# Designing a minibinder for a mannitol-specific enzyme IIA

The target is the mannitol-specific cryptic phosphotransferase enzyme IIA component from Escherichia coli O157:H7.

Target sequence: MRLSDYFPESSISVIHSAKDWQEAIDFSMVSLLDKNYISENYIQAIKDSTINNGPYYILAPGVAMPHARPECGALKTGMSLTLLEQGVYFPGNDEPIKLLIGLSAADADSHIGAIQALSELLCEEEILEQLLTASSEKQLADIISRG

Starting minibinder sequence: GLRELIDEVIRAAGGPLEDFIRVQREALAFMEEEGSDLSPKERTRLNLIFVALVDGYFPHAPEYKGDEEKRADLEEAERLARRIREVQEELRRQ

The predicted pose of the binder on its target:
Amino acid sequence: MRLSDYFPESSISVIHSAKDWQEAIDFSMVSLLDKNYISENYIQAIKDSTINNGPYYILAPGVAMPHARPECGALKTGMSLTLLEQGVYFPGNDEPIKLLIGLSAADADSHIGAIQALSELLCEEEILEQLLTASSEKQLADIISRG
Amino acid sequence: GLRELIDEVIRAAGGPLEDFIRVQREALAFMEEEGSDLSPKERTRLNLIFVALVDGYFPHAPEYKGDEEKRADLEEAERLARRIREVQEELRRQ
């Protein structure tokens, strides 16, 4: 399964800023919510887990992959991509987050499959820089389609 | 090395819980011994695998519900997931 296959229509966006890390998560997950990939409880579960366990899903400077466990409301497997032009600080992290890779994985096989696809993309240092400095949704989509 | 660990995590994700626990332990040892020496790209890949190791045991819980011999394995997998989160946080702060 190619990385781009995980991204439903309208799941890639560029946003100027978020009020705080909780709104950033809302922005990251809204397309998946609207398309019934997740329930509203799933979004709250991400926030609760971040508070209780810390942001263990921070992958690199400026890059996070918000997600929760499937039983919290992952209905279909899919991803979103949200670039914040002005980054936001997550609890316990000293650098702003600009790129949010939203993940809904409905089962264990889908979870590891999504992680494997992301690993192939994110192992390239230039790709992360390209994503973080993108200026349009089309540019982000083009980068994701190469994966 | 890291590549071998990634391959083992991917292989173990669909397998028996005991094998997943073994891979969690191998990953934790790798993090504690070599985590500080990884390049930024390697650390990004390790962070992705840590997400799998933290979240990967919960699909097994329904399979083992009501099995007292397997309850200890679920508790151990959860304990290891907590330890992995702690070490990951420690590495991230470096």
């Amino acid at each position: 399964m190619r990385l781009s296959d995980y991204f439903p229509e309208s799941s890639i966006s560029v946003i100027h800023s978020a009020k705080d890390w909780q709104e950033a998560i809302d922005f990251s997950m809204v397309s998946l919510l609207d398309k019934n990939y997740i329930s509203e409880n799933y979004i709250q579960a991400i926030k609760d887990s971040t508070i209780n366990n810390g942001p263990y899903y921070i992958l690199a400077p400026g890059v996070a992959m918000p997600h929760a466990r499937p039983e919290c409301g992952a209905l279909k497997t899919g991803m979103s991509l949200t670039l914040l032009e002005q980054g936001v600080y997550f609890p316990g992290n000293d650098e702003p987050i600009k790129l949010l890779i939203g993940l809904s994985a409905a089962d264990a096989d889908s979870h590891i499959g999504a992680i494997q696809a992301l690993s192939e993309l994110l192992c390239e240092e230039e790709i992360l820089e390209q994503l973080l400095t993108a200026s349009s949704e089309k540019q982000l989509a083009d980068i994701i389609s190469r994966g | 090395g890291l590549r071998e660990l990634i391959d083992e995590v991917i292989r173990a994700a669909g397998g028996p819980l005991e094998d997943f626990i073994r891979v969690q332990r191998e990953a934790l040892a790798f993090m504690e011994e070599e985590g500080s020496d990884l390049s930024p790209k390697e650390r990004t890949r390790l962070n992705l695998i840590f997400v799998a190791l933290v979240d990967g045991y919960f699909p097994h819980a329904p399979e083992y519900k009501g099995d007292e011999e397997k309850r200890a394995d679920l508790e151990e997998a959860e304990r290891l997931a907590r330890r992995i989160r702690e070490v990951q946080e420690e590495l991230r702060r470096q």

All structures and effects on binding described here come from computation, not from experiment.

In the first step, Asp37Ser/Leu48Phe leaves the binder's predicted potency about where it was. Binder position 37 lies in a loop and makes no steady contact with either side chain. On helix 3, Phe48 keeps leucine's contacts with target Leu59, Ile115, Leu118 and Ser119, giving up Met65 while reaching Leu122 and Cys123. Binder Thr44 loses target Leu122, so the larger ring may mostly redistribute the packing. The starting design remains the baseline.

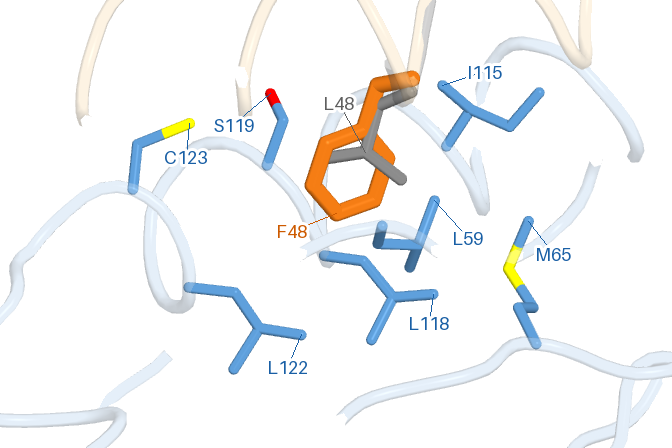
Leu48Phe, with the old side chain in gray, the new one in orange and target residues, including Met65, Leu122 and Cys123, in blue. Here and below, any dashes link polar atoms that lie close in one sampled model; some don't hold up in repeat predictions, and the text doesn't count them.

Ile6Tyr/Ala13Phe: a far better binder by prediction. On helix 1, Ile6 has no steady contact, whereas Tyr6 rests against target Ser119. In a loop, Ala13 touches only target Ile112, while Phe13 also covers Ala108 and His111. Binder Asp55 gains a hydrogen bond to that histidine too. The rings plausibly bury surface that the smaller side chains cannot reach, although this step does not separate their effects. Both enter the baseline.

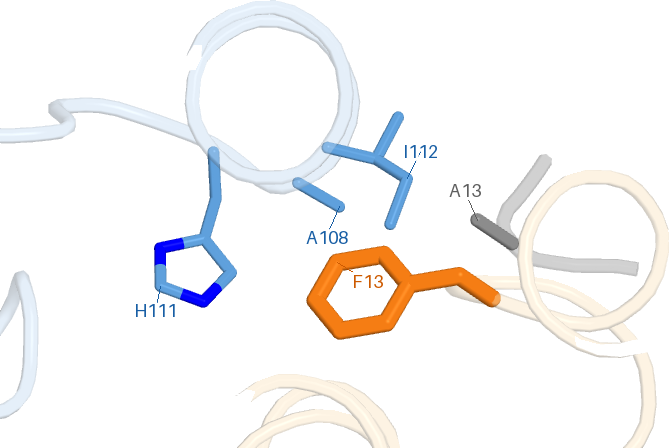
Ala13Phe beside target Ala108, His111 and Ile112.

As a variant of the new baseline, Thr44Ile/Arg45Met/Asp55Tyr is predicted to bind far more weakly. All three sit on helix 3. Ile44 packs more closely than threonine, but Met45 gives up arginine's hydrogen bond to target Ser119. Asp55 hydrogen-bonds to target Tyr56, His67 and His111, and tyrosine loses both histidines while adding target Ser49. A compact carboxylate probably suits this polar cluster better than a bulky ring. The baseline stays.

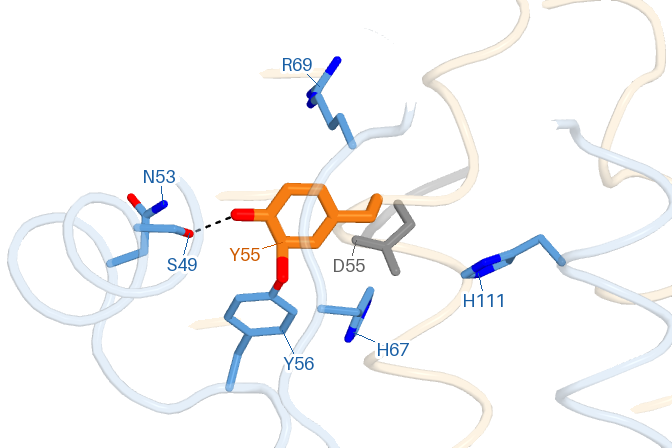
Asp55Tyr among target Ser49, Tyr56, His67, Arg69 and His111.

Asp55Pro/Phe58Leu renders the binder far less potent in the predictions. Proline has no side-chain group to take over Asp55's hydrogen bonds, and it may also disturb helix 3. In the following loop, Phe58 lies against target Arg69 and Pro70, but leucine finds no lasting partner. Neither mutation is kept.

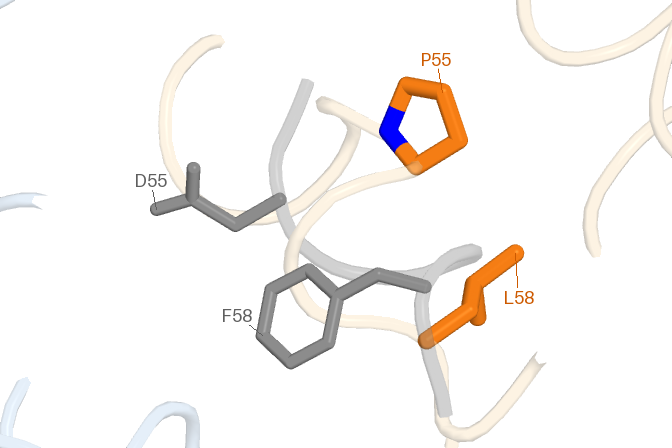
Asp55Pro/Phe58Leu, with the old binder laid onto the new pose and no target residue near enough to draw.

Ile10Thr/Asp55Leu/Phe58Leu: a far worse predicted binder. This variant cannot be placed reliably on the target, so its contacts are unknown. It removes helix 1's Ile10, which sits against target Ile112 and Gln116, along with the Asp55 carboxylate and the Phe58 ring. Replacing Asp55 is common to the three large losses so far, which suggests that it matters without isolating it. The baseline is unchanged.

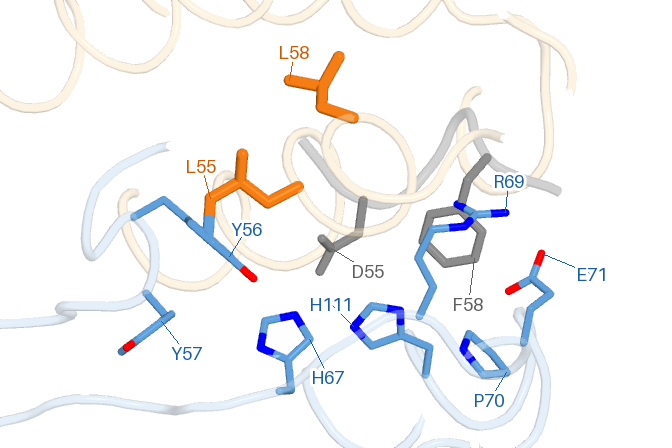
Asp55Leu/Phe58Leu with target Tyr56, His67, Arg69, Pro70 and His111.

Compared with the baseline, Lys41Ser/Phe58Asp is computed to be a slightly stronger binder. On helix 3, Ser41 still touches target Cys123 but lacks lysine's salt bridge to target Glu125. Asp58 gives up the ring's packing and sits near target Glu71, a like charge. Neither change looks helpful in itself. However, binder Asp55 and Tyr57 gain backbone hydrogen bonds to target Arg69, and binder Pro59 settles against it, so a loop adjustment may compensate. Both mutations carry forward.

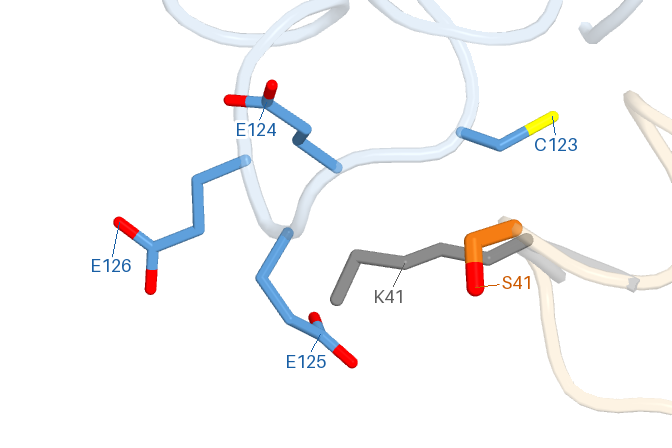
Lys41Ser near target Cys123, Glu124, Glu125 and Glu126.

Leu48Phe/Pro59Ser/Arg85Ile makes the modelled binder neither more nor less potent. Phe48 again extends to target Leu122 and Cys123. Meanwhile, Ser59 drops the loop proline's contact with target Arg69, and on helix 4, Ile85 keeps target Tyr56 but loses arginine's packing and hydrogen bond with target Asn53. Gains and losses may cancel, and the baseline stands.

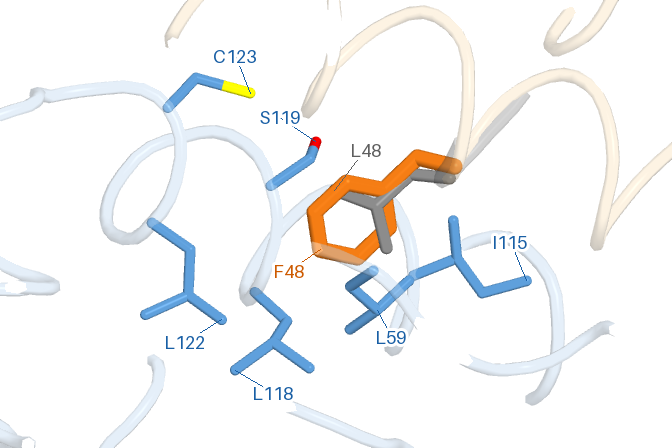
Leu48Phe with target Leu59, Ile115, Leu118, Leu122 and Cys123.

Asp37Ser/Leu48Phe/Pro62Glu: a slight improvement in predicted binding. Phe48 adds target Leu122 and Cys123 to a largely hydrophobic patch, and binder Tyr6 replaces binder Arg45 as the hydrogen-bond partner of target Ser119. Loop positions 37 and 62 have no steady target contact before or after. Since Phe48 also appears in two neutral variants, the contacts do not fully explain the gain. All three mutations join the baseline.

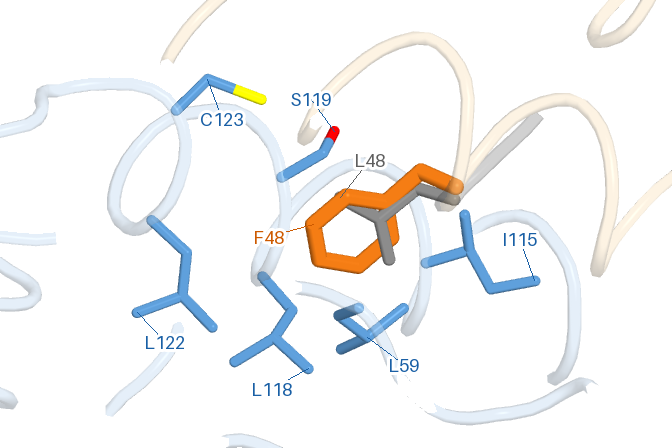
Leu48Phe alongside target Leu59, Ser119, Leu122 and Cys123.

As a variant of this baseline, Ile10Met/Ala52Val/Asp58Phe is expected to bind about equally well. Met10 adds target Ile115, and Val52 on helix 3 presses on target Ile112, which alanine only grazes. Phe58 returns to target Arg69, but binder Asp55 loses its backbone hydrogen bond there and some of its packing. That may offset the added hydrophobic contact, and the mutations are set aside.

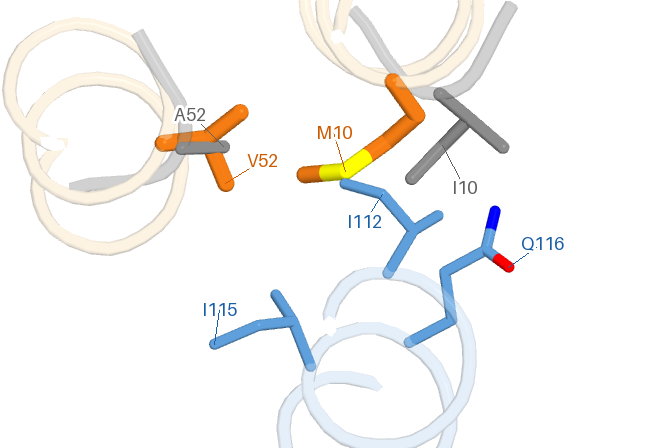
Ile10Met/Ala52Val facing target Ile112, Ile115 and Gln116.

Ala52Phe/Gln88Val leaves computed potency essentially unchanged. Phe52 lies against target Ile112 and Ile115, natural partners for a nonpolar ring. On helix 4, however, valine loses Gln88's packing against target Tyr56 and the hydrogen bond to its backbone. One region seems to gain what the other gives up, so the baseline holds.

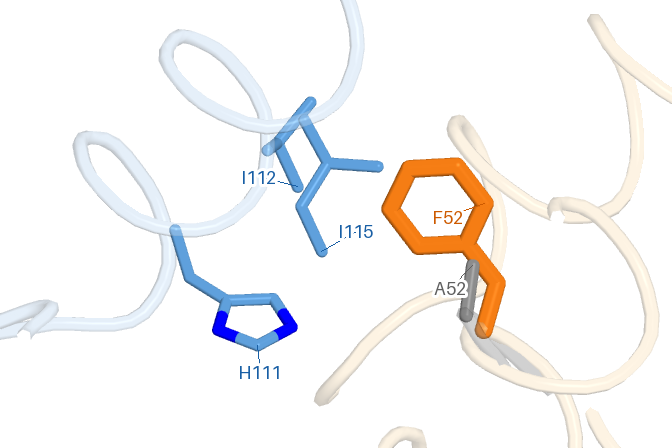
Ala52Phe next to target His111, Ile112 and Ile115.

Pro40Lys/Arg85Leu: no real change in predicted binding. On helix 3, Lys40 reaches target Glu125, which proline does not, though no salt bridge appears. Leu85 stays against target Asn53 and Tyr56 without arginine's hydrogen bond to the Asn53 backbone, suggesting that this bond is dispensable. The pair is not adopted.

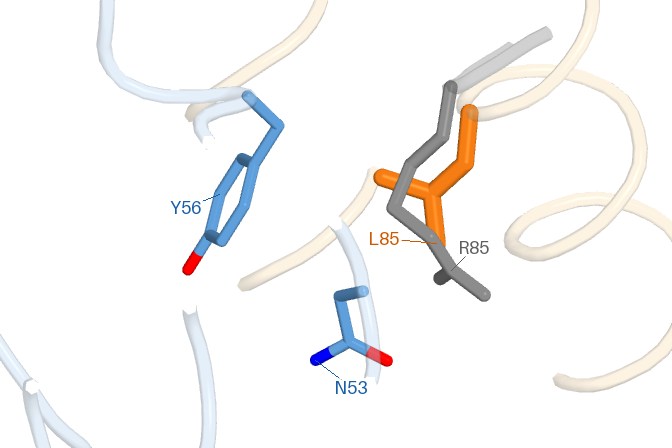
Arg85Leu beside target Asn53 and Tyr56.

Relative to the baseline, Thr44Glu/Ala52Trp is modelled as a far weaker binder. Glu44 touches target Ala60 in place of Cys123, bringing a charge to a mostly nonpolar area. Trp52 reaches target Met65, Leu103, His111 and Ile115, while binder Ile10 loses target Ile112 and Gln116. The charge may be costly, or the large indole may displace its neighbors. Both mutations are dropped.

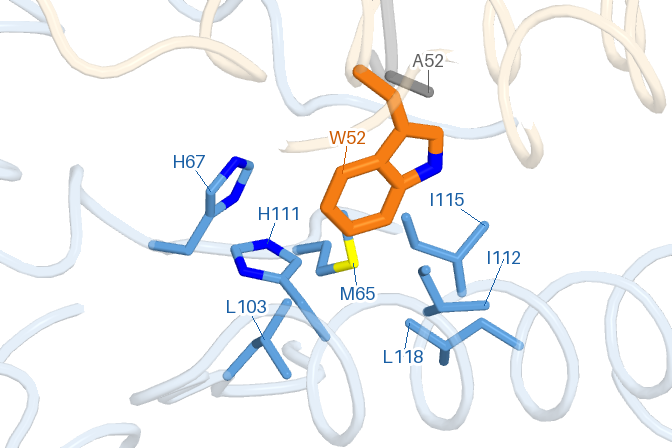
Ala52Trp among target Met65, Leu103, His111 and Ile115.

Ile10Tyr/Pro40Asn/Phe48Tyr renders the binder neither more nor less potent by prediction. Tyr10 keeps isoleucine's partners, Asn40 adds a hydrogen bond to target Glu125, and Tyr48 covers phenylalanine's patch except for target Leu122. Binder positions 10 and 48 appear to tolerate different large side chains, but the baseline remains as it is.

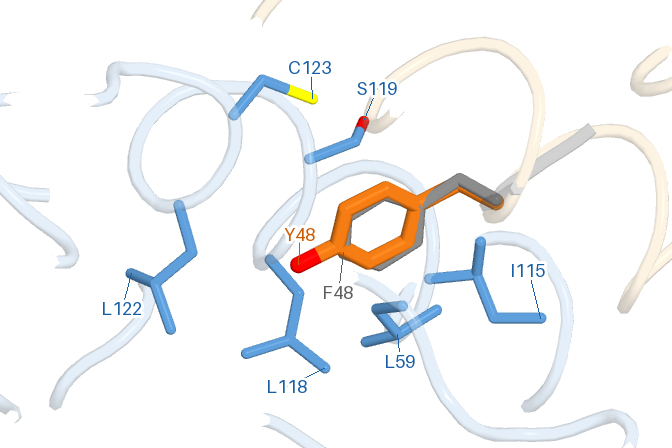
Phe48Tyr with target Leu59, Ile115, Leu118, Leu122 and Cys123.

Ser41Trp/Arg93Ser: about the same expected binding. Ser41 only brushes target Cys123, while tryptophan leans on target Glu125, a charged partner that probably offers little hydrophobic burial. Binder position 93, on helix 4, has no steady contact either way. Neither mutation carries forward.

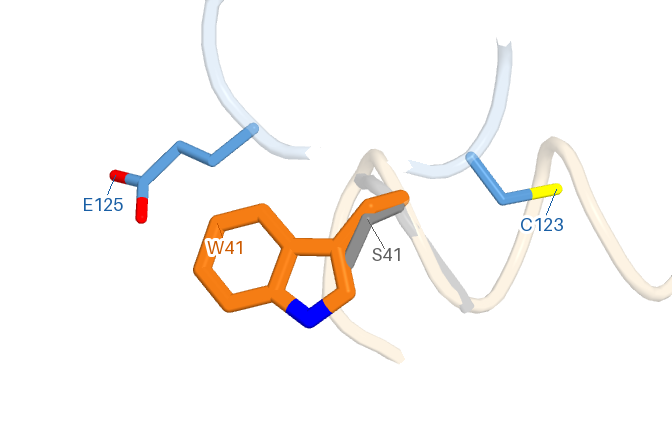
Ser41Trp near target Cys123 and Glu125.

As a variant of the baseline, Thr44Leu/Ala52Gln is a weaker binder in the predictions. Leu44 adds target Leu59 and Leu122, and Gln52 hydrogen-bonds to target His111. Yet binder Tyr6 loses its hydrogen bond to target Ser119, and binder Ile10 and Phe13 lose target Gln116 and Ile112, respectively. The new contacts on helix 3 may come at the expense of helix 1 and its loop. The baseline is retained.

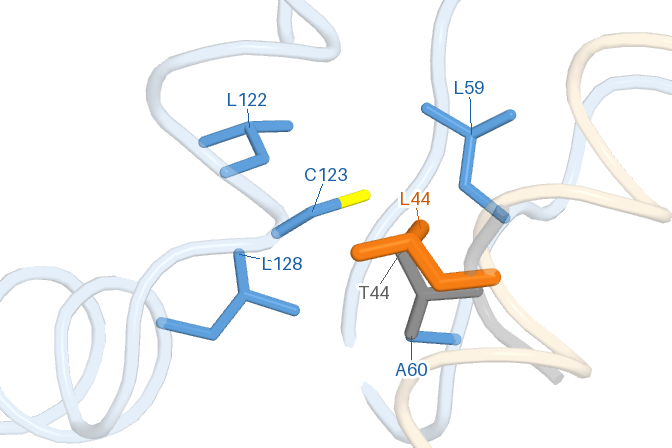
Thr44Leu among target Leu59, Ala60, Leu122, Cys123 and Leu128.

Phe13Leu/Ser41Trp lowers the binder's predicted potency by a wide margin. Leu13 keeps target Ile112 but no longer covers Ala108 or His111, while Trp41 contacts target Cys123 and Glu125. Because Ser41Trp is tolerated in an earlier variant of this baseline, losing the Phe13 ring is the likelier cause. The pair is discarded.

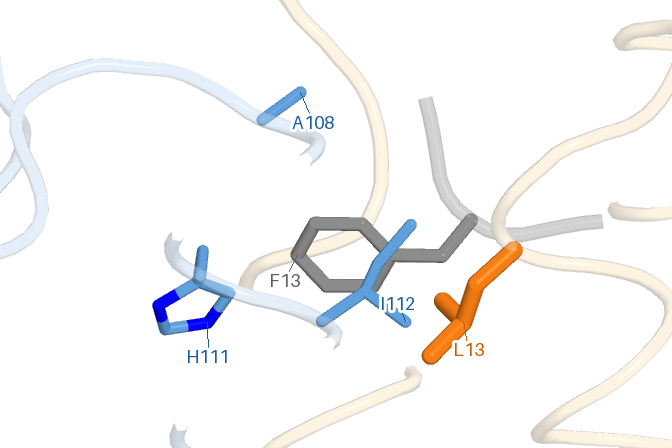
Phe13Leu beside target Ala108, His111 and Ile112.

Against the baseline, Arg45Leu/Arg85Leu is computed to be an equally effective binder. Leu45 touches target Cys123 as arginine does, and Leu85 again keeps target Asn53 and Tyr56 without the hydrogen bond. These arginines probably contribute mainly through their hydrocarbon stems, which leucine can imitate. The baseline does not change.

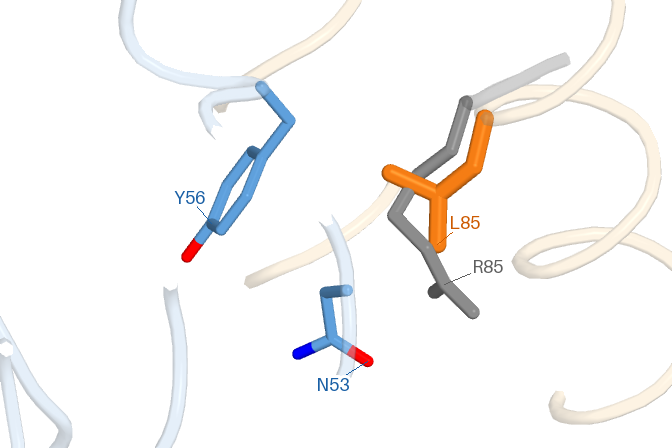
Arg85Leu with target Asn53 and Tyr56.

The best design overall is the baseline set in the eighth step, which carries Ile6Tyr/Ala13Phe/Asp37Ser/Lys41Ser/Leu48Phe/Phe58Asp/Pro62Glu. It is predicted to bind far better than the starting design, and its interface is modelled with confidence.

Final sequence: GLRELYDEVIRAFGGPLEDFIRVQREALAFMEEEGSSLSPSERTRLNFIFVALVDGYDPHAEEYKGDEEKRADLEEAERLARRIREVQEELRRQ

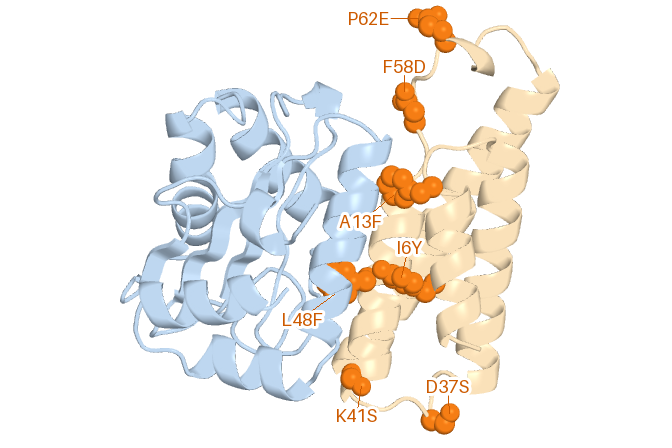
The final complex, with the target in pale blue, the binder in pale orange and side chains that differ from the start as orange spheres.

Against this target, the predictions favor aromatic rings at binder positions 6 and 13, which arrive together in the only large gain. Tyr6 meets target Ser119, and Phe13 spans target Ala108, His111 and Ile112, where leucine seems insufficient. They also favor aspartate at binder position 55, hydrogen-bonded to target Tyr56, His67 and His111. Every variant replacing it fares far worse, though each carries other mutations too.

Binder position 48 suits a large, mostly nonpolar side chain against target Leu59, Ile115 and Leu118, with leucine, phenylalanine and tyrosine all accepted. Position 10 takes isoleucine, methionine or tyrosine, and positions 45 and 85 appear to need no charge. Binder Asn47, Val51 and Val54 also hold target Leu59 or Tyr56, but no step tests them.

Finally, the predictions argue against adding contacts for their own sake. Binder position 52 accepts alanine, valine or phenylalanine, whereas tryptophan and glutamine, which both reach target His111, appear in poorer variants. Those variants also replace Thr44, and every replacement of Thr44 accompanies a loss, so the blame cannot be divided. The safer predicted choice is threonine at 44 and a nonpolar side chain no larger than phenylalanine at 52, leaving Phe13 and Asp55 undisturbed around target His111.